Substitutions in an antibody Fv against a DUF2218 domain-containing protein

The starting design is an antibody Fv modelled against the strands and adjoining loops of a DUF2218 domain-containing protein from Alphaproteobacteria.

Target sequence: MNPAQSDVATPHASRYLSQLLKHFAHKLPVEMEEGSGRIAFPAGVCSLAAEPDVLHMRVDAVDDAECGRLMNVVERHLVRFAFRETLSVDWRTAAWSTEP

Starting design: VH: EVQLVESGGGLVQPGGSLRLSCAASGFTSRHDSIHWVRQSPGKGLEWVARIKIGNGATRYADSVKGRFTISADTSKNTAYLQMNSLRAEDTAIYYCSRVPGLRYPNFEYWGQGTLVTVSS VL: DIQMTQSPILLSASVGDRVTITCRASQDIRVVLAWYQQRTNGSPRLLIYSASRLLSGVPSRFSGSRSGTDFTLTISSLQPEDIADYYCQQGLRHPLTFGAGTKVEIK

This is the structural model for those sequences.
Amino acid sequence: MNPAQSDVATPHASRYLSQLLKHFAHKLPVEMEEGSGRIAFPAGVCSLAAEPDVLHMRVDAVDDAECGRLMNVVERHLVRFAFRETLSVDWRTAAWSTEP
Amino acid sequence: EVQLVESGGGLVQPGGSLRLSCAASGFTSRHDSIHWVRQSPGKGLEWVARIKIGNGATRYADSVKGRFTISADTSKNTAYLQMNSLRAEDTAIYYCSRVPGLRYPNFEYWGQGTLVTVSS
Amino acid sequence: DIQMTQSPILLSASVGDRVTITCRASQDIRVVLAWYQQRTNGSPRLLIYSASRLLSGVPSRFSGSRSGTDFTLTISSLQPEDIADYYCQQGLRHPLTFGAGTKVEIK
Repeated sequence: MNPAQSDVATPHASRYLSQLLKHFAHKLPVEMEEGSGRIAFPAGVCSLAAEPDVLHMRVDAVDDAECGRLMNVVERHLVRFAFRETLSVDWRTAAWSTEP
Repeated sequence: EVQLVESGGGLVQPGGSLRLSCAASGFTSRHDSIHWVRQSPGKGLEWVARIKIGNGATRYADSVKGRFTISADTSKNTAYLQMNSLRAEDTAIYYCSRVPGLRYPNFEYWGQGTLVTVSS
Repeated sequence: DIQMTQSPILLSASVGDRVTITCRASQDIRVVLAWYQQRTNGSPRLLIYSASRLLSGVPSRFSGSRSGTDFTLTISSLQPEDIADYYCQQGLRHPLTFGAGTKVEIK
């Protein structure tokens, strides 16, 4: 999968977005805007957007192996922050173009 | 297929105003954005402004801040660039481009452009 | 602002040659680099995103690579239809910035 996307159902999407962005900002470039953000990893980018009941996550990487690594990194941190609930994190191949 | 059509360019005197339009395909997320990029012989390709569709959040290049205003009408799938206090250095072909909300800004879809000429 | 320094400004080569265009970022932009082709009287066309990812429908003779803040667009075997201007663009930080361009021509 590359790019990969996951749409995680949770009523706490905005909180998890903030926690993910703040955590990675210690070591990596992070762009933070209202309700969205991007984390610039060495070999890829994780893009995040929060809606009231869903956290959207997308990973773009230089190759499939790096994409897989980034998916795992982001998922592990999300699951750790979500210690009070069980999240279903399902990744799928994302189209480069989002034109329906 | 994504389509983008720019319009509203023309010849205007320094200090004048123009309003550009960008008719775009329908938006799929409140985090989608429309960008304006201009191209001139002196400065090449230059990013001008961006608006996020859902919340109207804008960003501007320093060269146009205070003079240009980007806006959108989501019911018409159209973005606008109001250009005031135009200067000779604003002469360029103006392109619009749509960026889906979860993607970092790179410009897959470009219109054909609209020419703005600022001359006495 | 992140400056994108592109070289050469003009590249003359023969059909079949391997050609290389270089773009250097003034700051670390990670992999957030795109390459565009623009033919005469045309709009820019995205070729490569994320430094090395080829857009669907772009010929496989095009490739991109990164070494630190140095980025390279390579055409493995130049074709007549590759006569165009080429631009790099960083998308990591606002304002978004482009290289000044490289004109590729057949000698």

Numbering runs sequentially along each chain, not by an antibody scheme. In CDR-H3, heavy-chain Leu102 rests on target Ser47, Leu48, Ala49, His56 and Arg58. Basic side chains in CDR-H1 and CDR-H2 pair with target Glu31, Glu33 and Glu51. The light chain covers the turn around target Ala43, and both chains meet target Trp96. All structures and binding changes here are computed predictions, not measurements. Each mutant is compared with the baseline, the best design up to that point.

The first mutant changes light-chain Tyr49 to Ile, at a framework position lying against target Trp96. Given this substitution, the binder is expected to bind no differently. Isoleucine still reaches Trp96, so the contact does not seem to need an aromatic ring. Tyrosine stays.

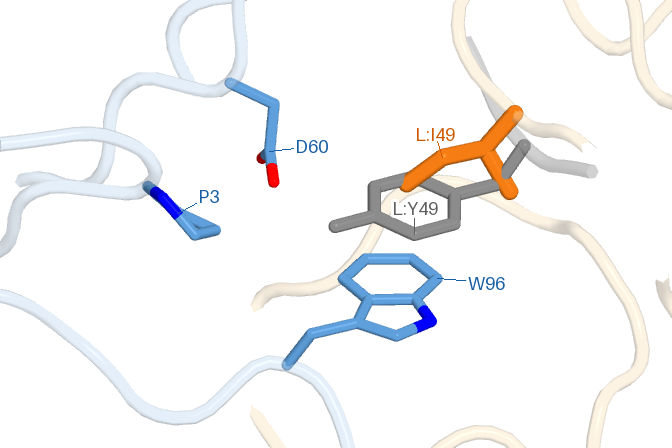
Light-chain Tyr49 to Ile near target Asp60 and Trp96, with the old side chain gray, the new one orange and target residues blue. In every panel, a dashed line is a polar contact in that particular model; a bond that most other predictions lack is treated as absent in the text.

Heavy-chain Arg103 to Tyr replaces a CDR-H3 residue that touches target Trp96 and hydrogen-bonds to its backbone. Relative to the baseline, predicted binding is about the same. Tyrosine keeps both contacts and adds target Arg58 and the Ala95 backbone, while heavy-chain Arg98 loses its salt bridge to target Glu99. Gains and losses may cancel, and the baseline stands.

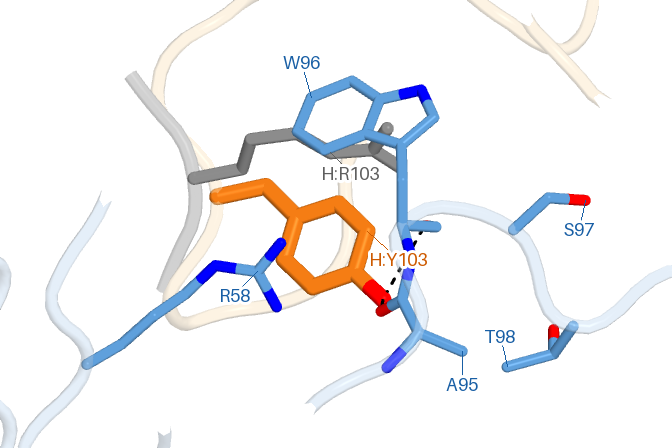
Heavy-chain Arg103 to Tyr, with target Arg58, Ala95 and Trp96.

Heavy-chain Tyr104 to Phe removes the hydroxyl from a CDR-H3 ring resting on target Arg38 and Val45. The mutant is predicted to match the baseline and is set aside. Phenylalanine holds both contacts and reaches target Asp60, suggesting that the hydroxyl contributes little.

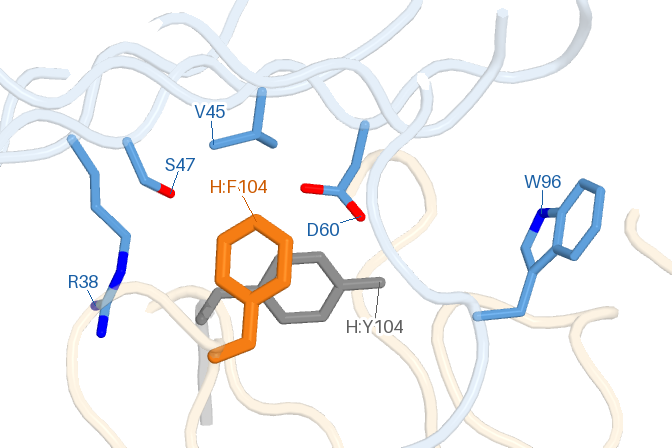
Heavy-chain Tyr104 to Phe, with target Arg38, Val45 and Asp60.

Heavy-chain Asn106 to Lys puts a long, charged side chain where CDR-H3 meets target Trp96. With it, the binder is predicted to bind far worse. The mutant cannot be placed reliably on the target, so there are no contacts to explain the loss. Asparagine stays.

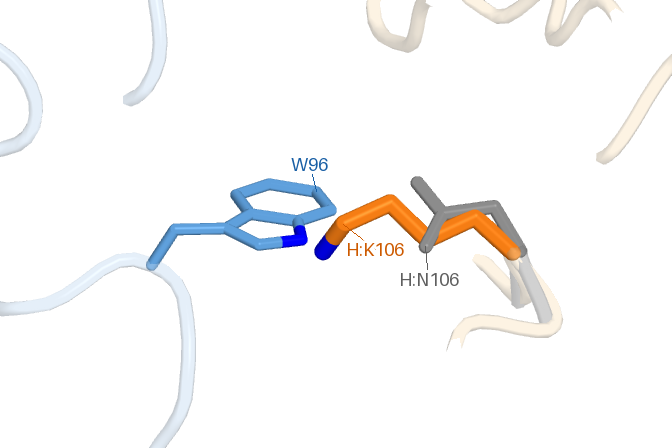
Heavy-chain Asn106 to Lys, laid onto the baseline pose beside target Trp96.

The next mutant combines heavy-chain Tyr104 to Trp with light-chain Ser52 to Asn. The tyrosine lies on target Arg38 and Val45, while the CDR-L2 serine only grazes target Val62. This mutant is predicted to bind better than the baseline, and both substitutions are carried forward. Tryptophan spreads across target Arg38, Ile39, Ala40 and Val45 and hydrogen-bonds to Ser47. Asparagine settles against Val62 and bonds to its backbone. Both larger side chains plausibly fill unused space, but their contributions cannot be separated.

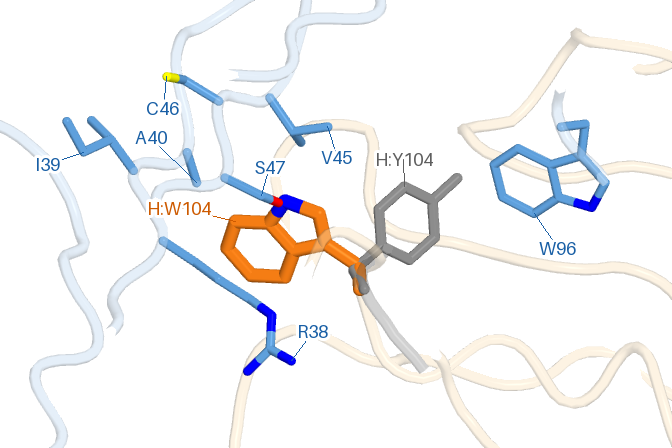
Heavy-chain Tyr104 to Trp, with target Arg38, Ile39, Ala40, Val45 and Ser47.

Heavy-chain Trp104 to Lys exchanges that broad ring, with its packing and its bond to target Ser47, for a flexible cation. The mutant is predicted to fall far below the baseline and is dropped. No dependable bound arrangement emerges. Lysine presumably cannot cover the strands as a ring does, and target Arg38 may repel it.

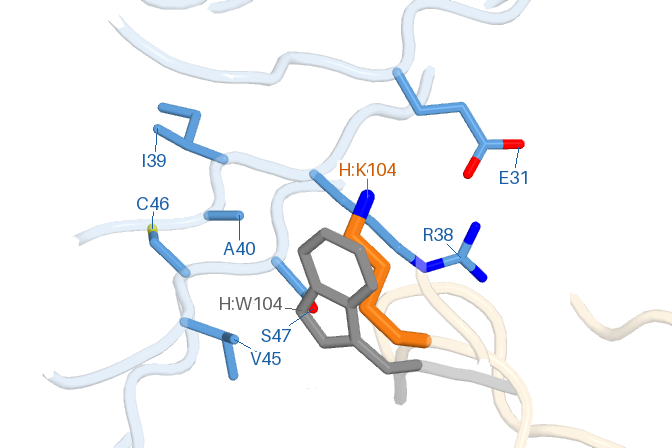
Heavy-chain Trp104 to Lys, laid onto the baseline pose near target Arg38, Val45 and Ser47.

Heavy-chain Arg103 to Leu comes next. In the current baseline, the arginine touches target Trp96 and Ser97, bonds to the Trp96 backbone and sits close to the positive charge of target Arg58. Given leucine, the binder is expected to bind better, and this becomes the baseline. Leucine packs against Arg58 and Trp96 and keeps a backbone hydrogen bond to target Arg38. Relief of charge repulsion is a plausible reason. Tyrosine also removed the charge without a gain, but did so in the starting design, where that close approach was not evident.

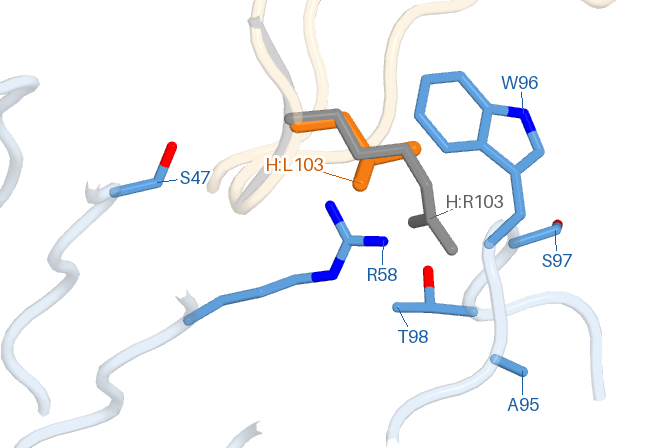
Heavy-chain Arg103 to Leu, with target Arg58, Trp96 and Ser97.

Heavy-chain Trp104 to Thr shrinks the side chain spanning target Arg38, Ile39, Ala40, Val45 and Ser47. Relative to the baseline, the mutant is predicted to bind worse. Threonine reaches only Val45, which supports the idea that this patch needs a broad ring. Tryptophan stays.

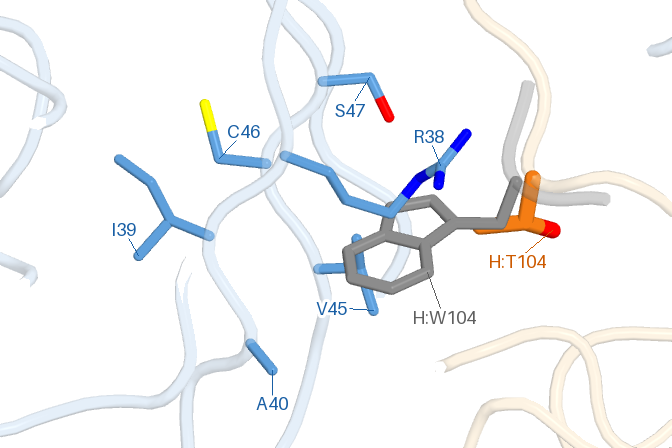
Heavy-chain Trp104 to Thr, with target Arg38, Ala40, Val45 and Ser47.

Heavy-chain Arg30 to Leu alters a CDR-H1 residue that forms a salt bridge with target Glu51 and bonds to the Ala50 backbone. The mutant is expected to trail the baseline by a wide margin and is dropped. Leucine finds no lasting contact, and neighbouring heavy-chain His31 loses its own bond to Glu51. This acidic edge appears to depend on polar partners, a role leucine cannot fill.

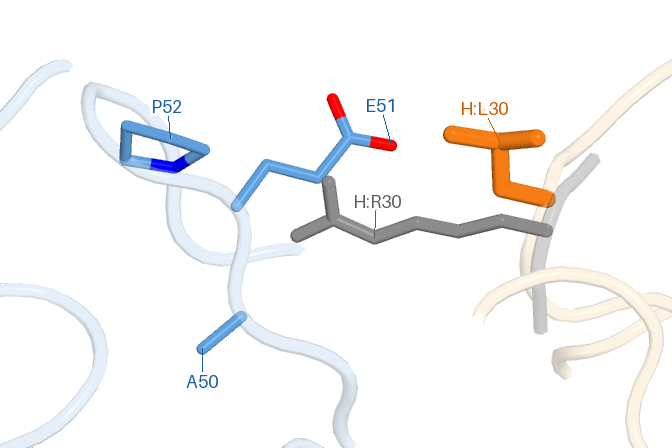
Heavy-chain Arg30 to Leu, with target Ala50, Glu51 and Pro52.

Heavy-chain Pro105 to Arg changes a CDR-H3 residue that leans on target Arg38. With arginine there, the binder is expected to bind worse, so proline stays. The new side chain gains a salt bridge to target Glu31 but brings its charge close to Arg38, and heavy-chain Trp104 slips off target Ile39 and Ala40. Repulsion, loss of proline's hold on the loop shape, or both may outweigh the new pairing.

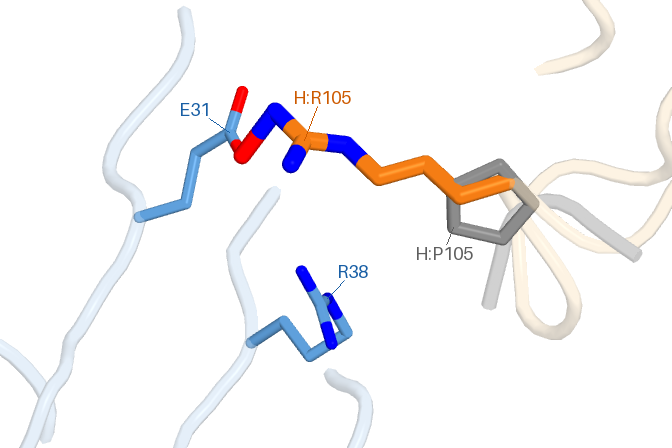
Heavy-chain Pro105 to Arg, with target Glu31 and Arg38.

Heavy-chain Leu103 to Val shortens the side chain lying on target Arg58 and Trp96. Its computed binding is about level with the baseline, which is retained. Valine keeps Trp96 and the backbone bond to target Arg38 but gives up Arg58, so that packing seems dispensable.

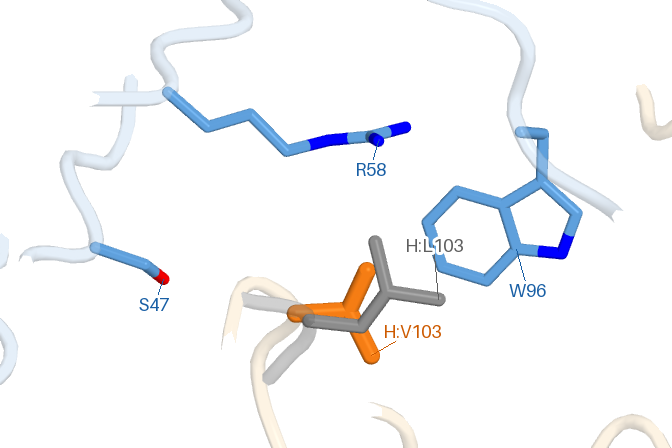
Heavy-chain Leu103 to Val, with target Ser47, Arg58 and Trp96.

Light-chain Arg30 to Tyr replaces a CDR-L1 residue in contact with target Pro29 and Ala40. The mutant is predicted to outperform the baseline and takes its place. Tyrosine keeps both contacts and extends to target Phe41 and Pro42. This patch is nonpolar, and a flat ring probably suits its prolines better than a charged side chain does.

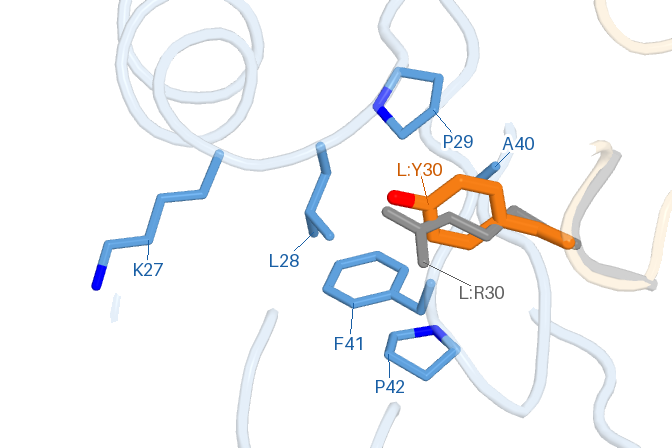
Light-chain Arg30 to Tyr, with target Pro29, Ala40, Phe41 and Pro42.

Heavy-chain Arg59 to Leu removes a CDR-H2 charge paired with target Glu31 and Glu33. Given this substitution, the binder is expected to bind no differently, and the baseline stands. Leucine makes no persistent contact. The lost salt bridges may be worth little because heavy-chain Arg50 also pairs with Glu33.

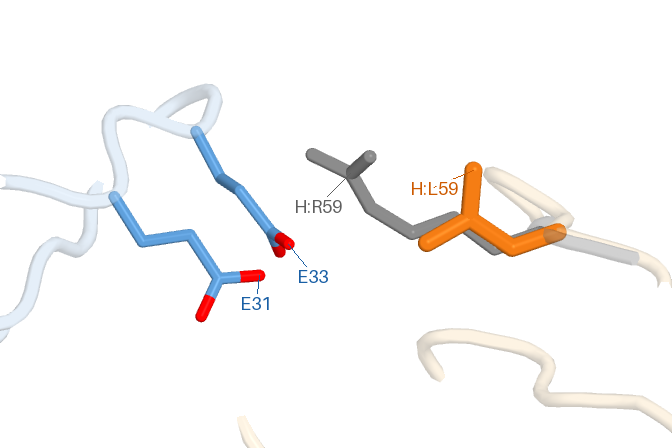
Heavy-chain Arg59 to Leu, with target Glu31 and Glu33.

Heavy-chain Asn106 to Leu swaps the amide beside target Trp96 for a nonpolar group of similar size. Against the baseline, the mutant is predicted to bind about the same and is not adopted. Leucine still touches Trp96, so the amide seems unnecessary. Heavy-chain Trp104 loses some packing while the light chain gains some on target Val62, perhaps in compensation.

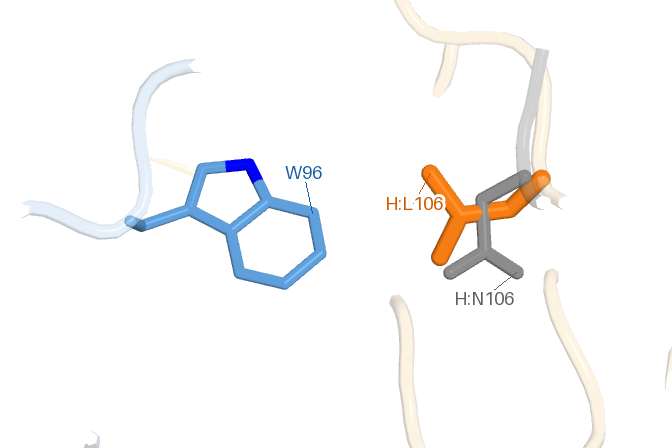
Heavy-chain Asn106 to Leu, with target Trp96.

Light-chain Arg53 to Asp reverses the charge of a CDR-L2 residue that lies against target Asn2 and bonds to its backbone. The mutant is predicted to underperform the baseline, so arginine stays. Aspartate merely brushes target Asn2, Ala61 and Val62, and light-chain Ser50 loses its bond to target Asp60. Shorter reach and an added negative charge near Asp60 are both plausible causes.

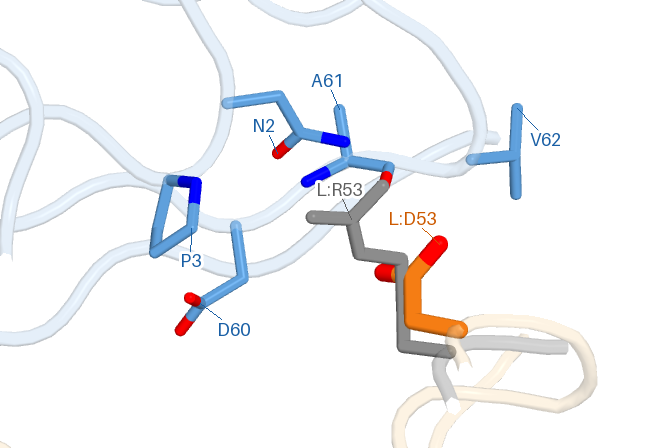
Light-chain Arg53 to Asp, with target Asn2, Asp60, Ala61 and Val62.

Another mutant pairs heavy-chain Leu103 to Ile with heavy-chain Asn106 to Arg. In this baseline the leucine touches target Arg58, Trp96 and Ser97, and the asparagine touches Trp96. With both substitutions, the binder is expected to bind much as before, and neither is kept. Both new side chains make only glancing contacts, suggesting that close packing at these positions is optional. Since arginine is tolerated here, positive charge alone seems unlikely to explain the earlier result with lysine at heavy-chain position 106.

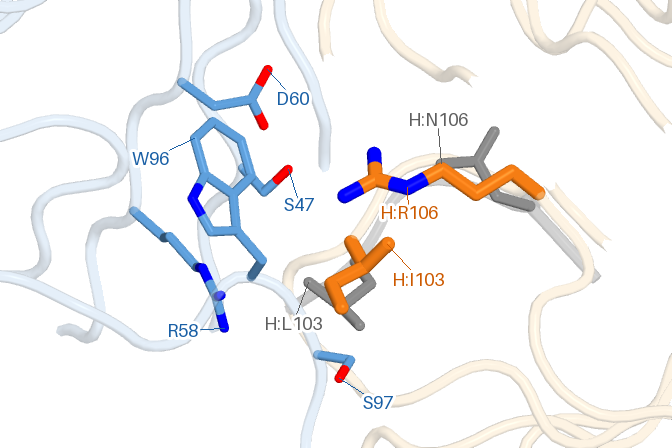
Heavy-chain Leu103 to Ile and Asn106 to Arg, with target Arg58, Asp60 and Trp96.

Heavy-chain His31 to Leu changes a CDR-H1 residue that rests on target Gly35 and Ala49 and hydrogen-bonds to Glu51 and the Ala50 backbone. Relative to the baseline, this mutant is predicted to bind worse, and histidine stays. Leucine touches Ala49 and Glu51 without bonding, and heavy-chain Arg30 loses its links to Ala50 and Glu51 too. The two CDR-H1 residues appear to support each other.

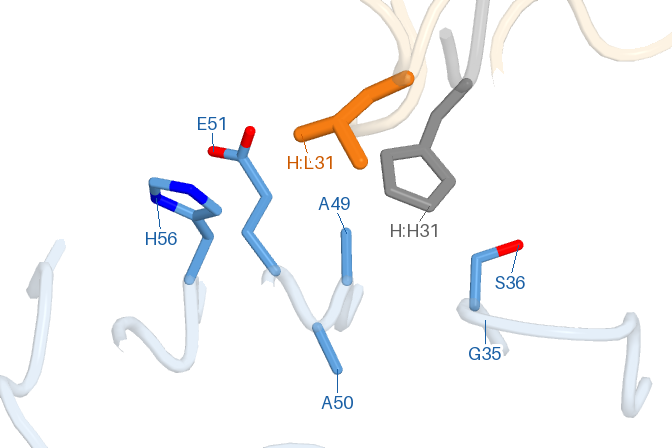
Heavy-chain His31 to Leu, with target Gly35, Ala49, Ala50 and Glu51.

Heavy-chain Leu103 to Glu puts an acid where leucine meets target Arg58, Trp96 and Ser97. The mutant is predicted to match the baseline, so leucine stays. Glutamate touches Trp96 and makes a backbone bond to target Arg38, but forms no salt bridge with Arg58. This fits the view that the earlier gain came more from removing arginine than from adding leucine.

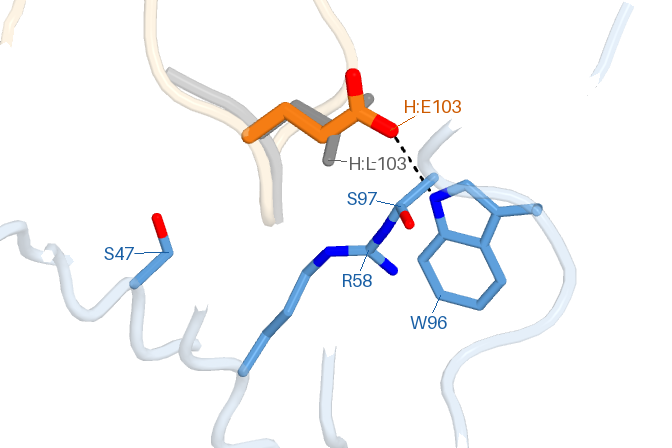
Heavy-chain Leu103 to Glu, with target Arg58, Trp96 and Ser97.

The best design overall carries heavy-chain Arg103 to Leu and Tyr104 to Trp, with light-chain Arg30 to Tyr and Ser52 to Asn. It is predicted to bind far better than the starting design, and its interface is modelled with confidence.

Final design: VH: EVQLVESGGGLVQPGGSLRLSCAASGFTSRHDSIHWVRQSPGKGLEWVARIKIGNGATRYADSVKGRFTISADTSKNTAYLQMNSLRAEDTAIYYCSRVPGLLWPNFEYWGQGTLVTVSS VL: DIQMTQSPILLSASVGDRVTITCRASQDIYVVLAWYQQRTNGSPRLLIYSANRLLSGVPSRFSGSRSGTDFTLTISSLQPEDIADYYCQQGLRHPLTFGAGTKVEIK

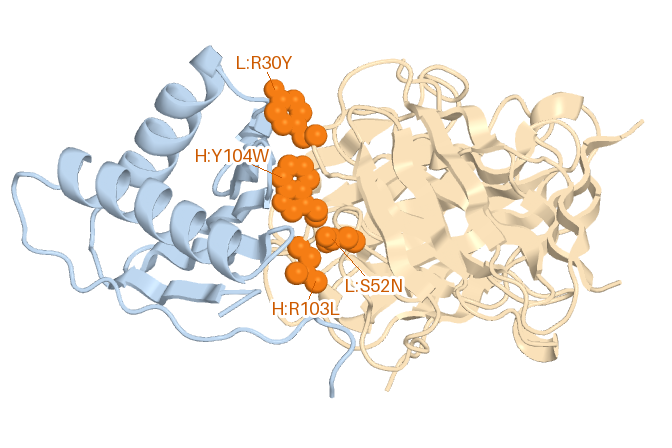
The final complex, with the target pale blue, the binder pale orange and the side chains that differ from the start as orange spheres.

For this target, the predictions favor aromatic rings on two patches: heavy-chain position 104 over the strands around target Ala40 and Val45, and light-chain position 30 against target Pro29, Phe41 and Pro42. They favor the hydrogen-bonding pair of heavy-chain Arg30 and His31 at target Ala50 and Glu51, along with heavy-chain Pro105 beside target Arg38 and light-chain Arg53 at target Asn2. Light-chain Asn52 belongs to the favored design but is untested alone, and heavy-chain Leu102 is central in the models but never varied.

The predictions leave more freedom at light-chain position 49 and heavy-chain positions 59 and 103, and some at heavy-chain position 106. They disfavor arginine at heavy-chain positions 103 and 105, near the target's own arginines, and lysine at heavy-chain positions 104 and 106. They also weigh against a small side chain at heavy-chain position 104, an acid at light-chain position 53, and nonpolar replacements for the CDR-H1 pair.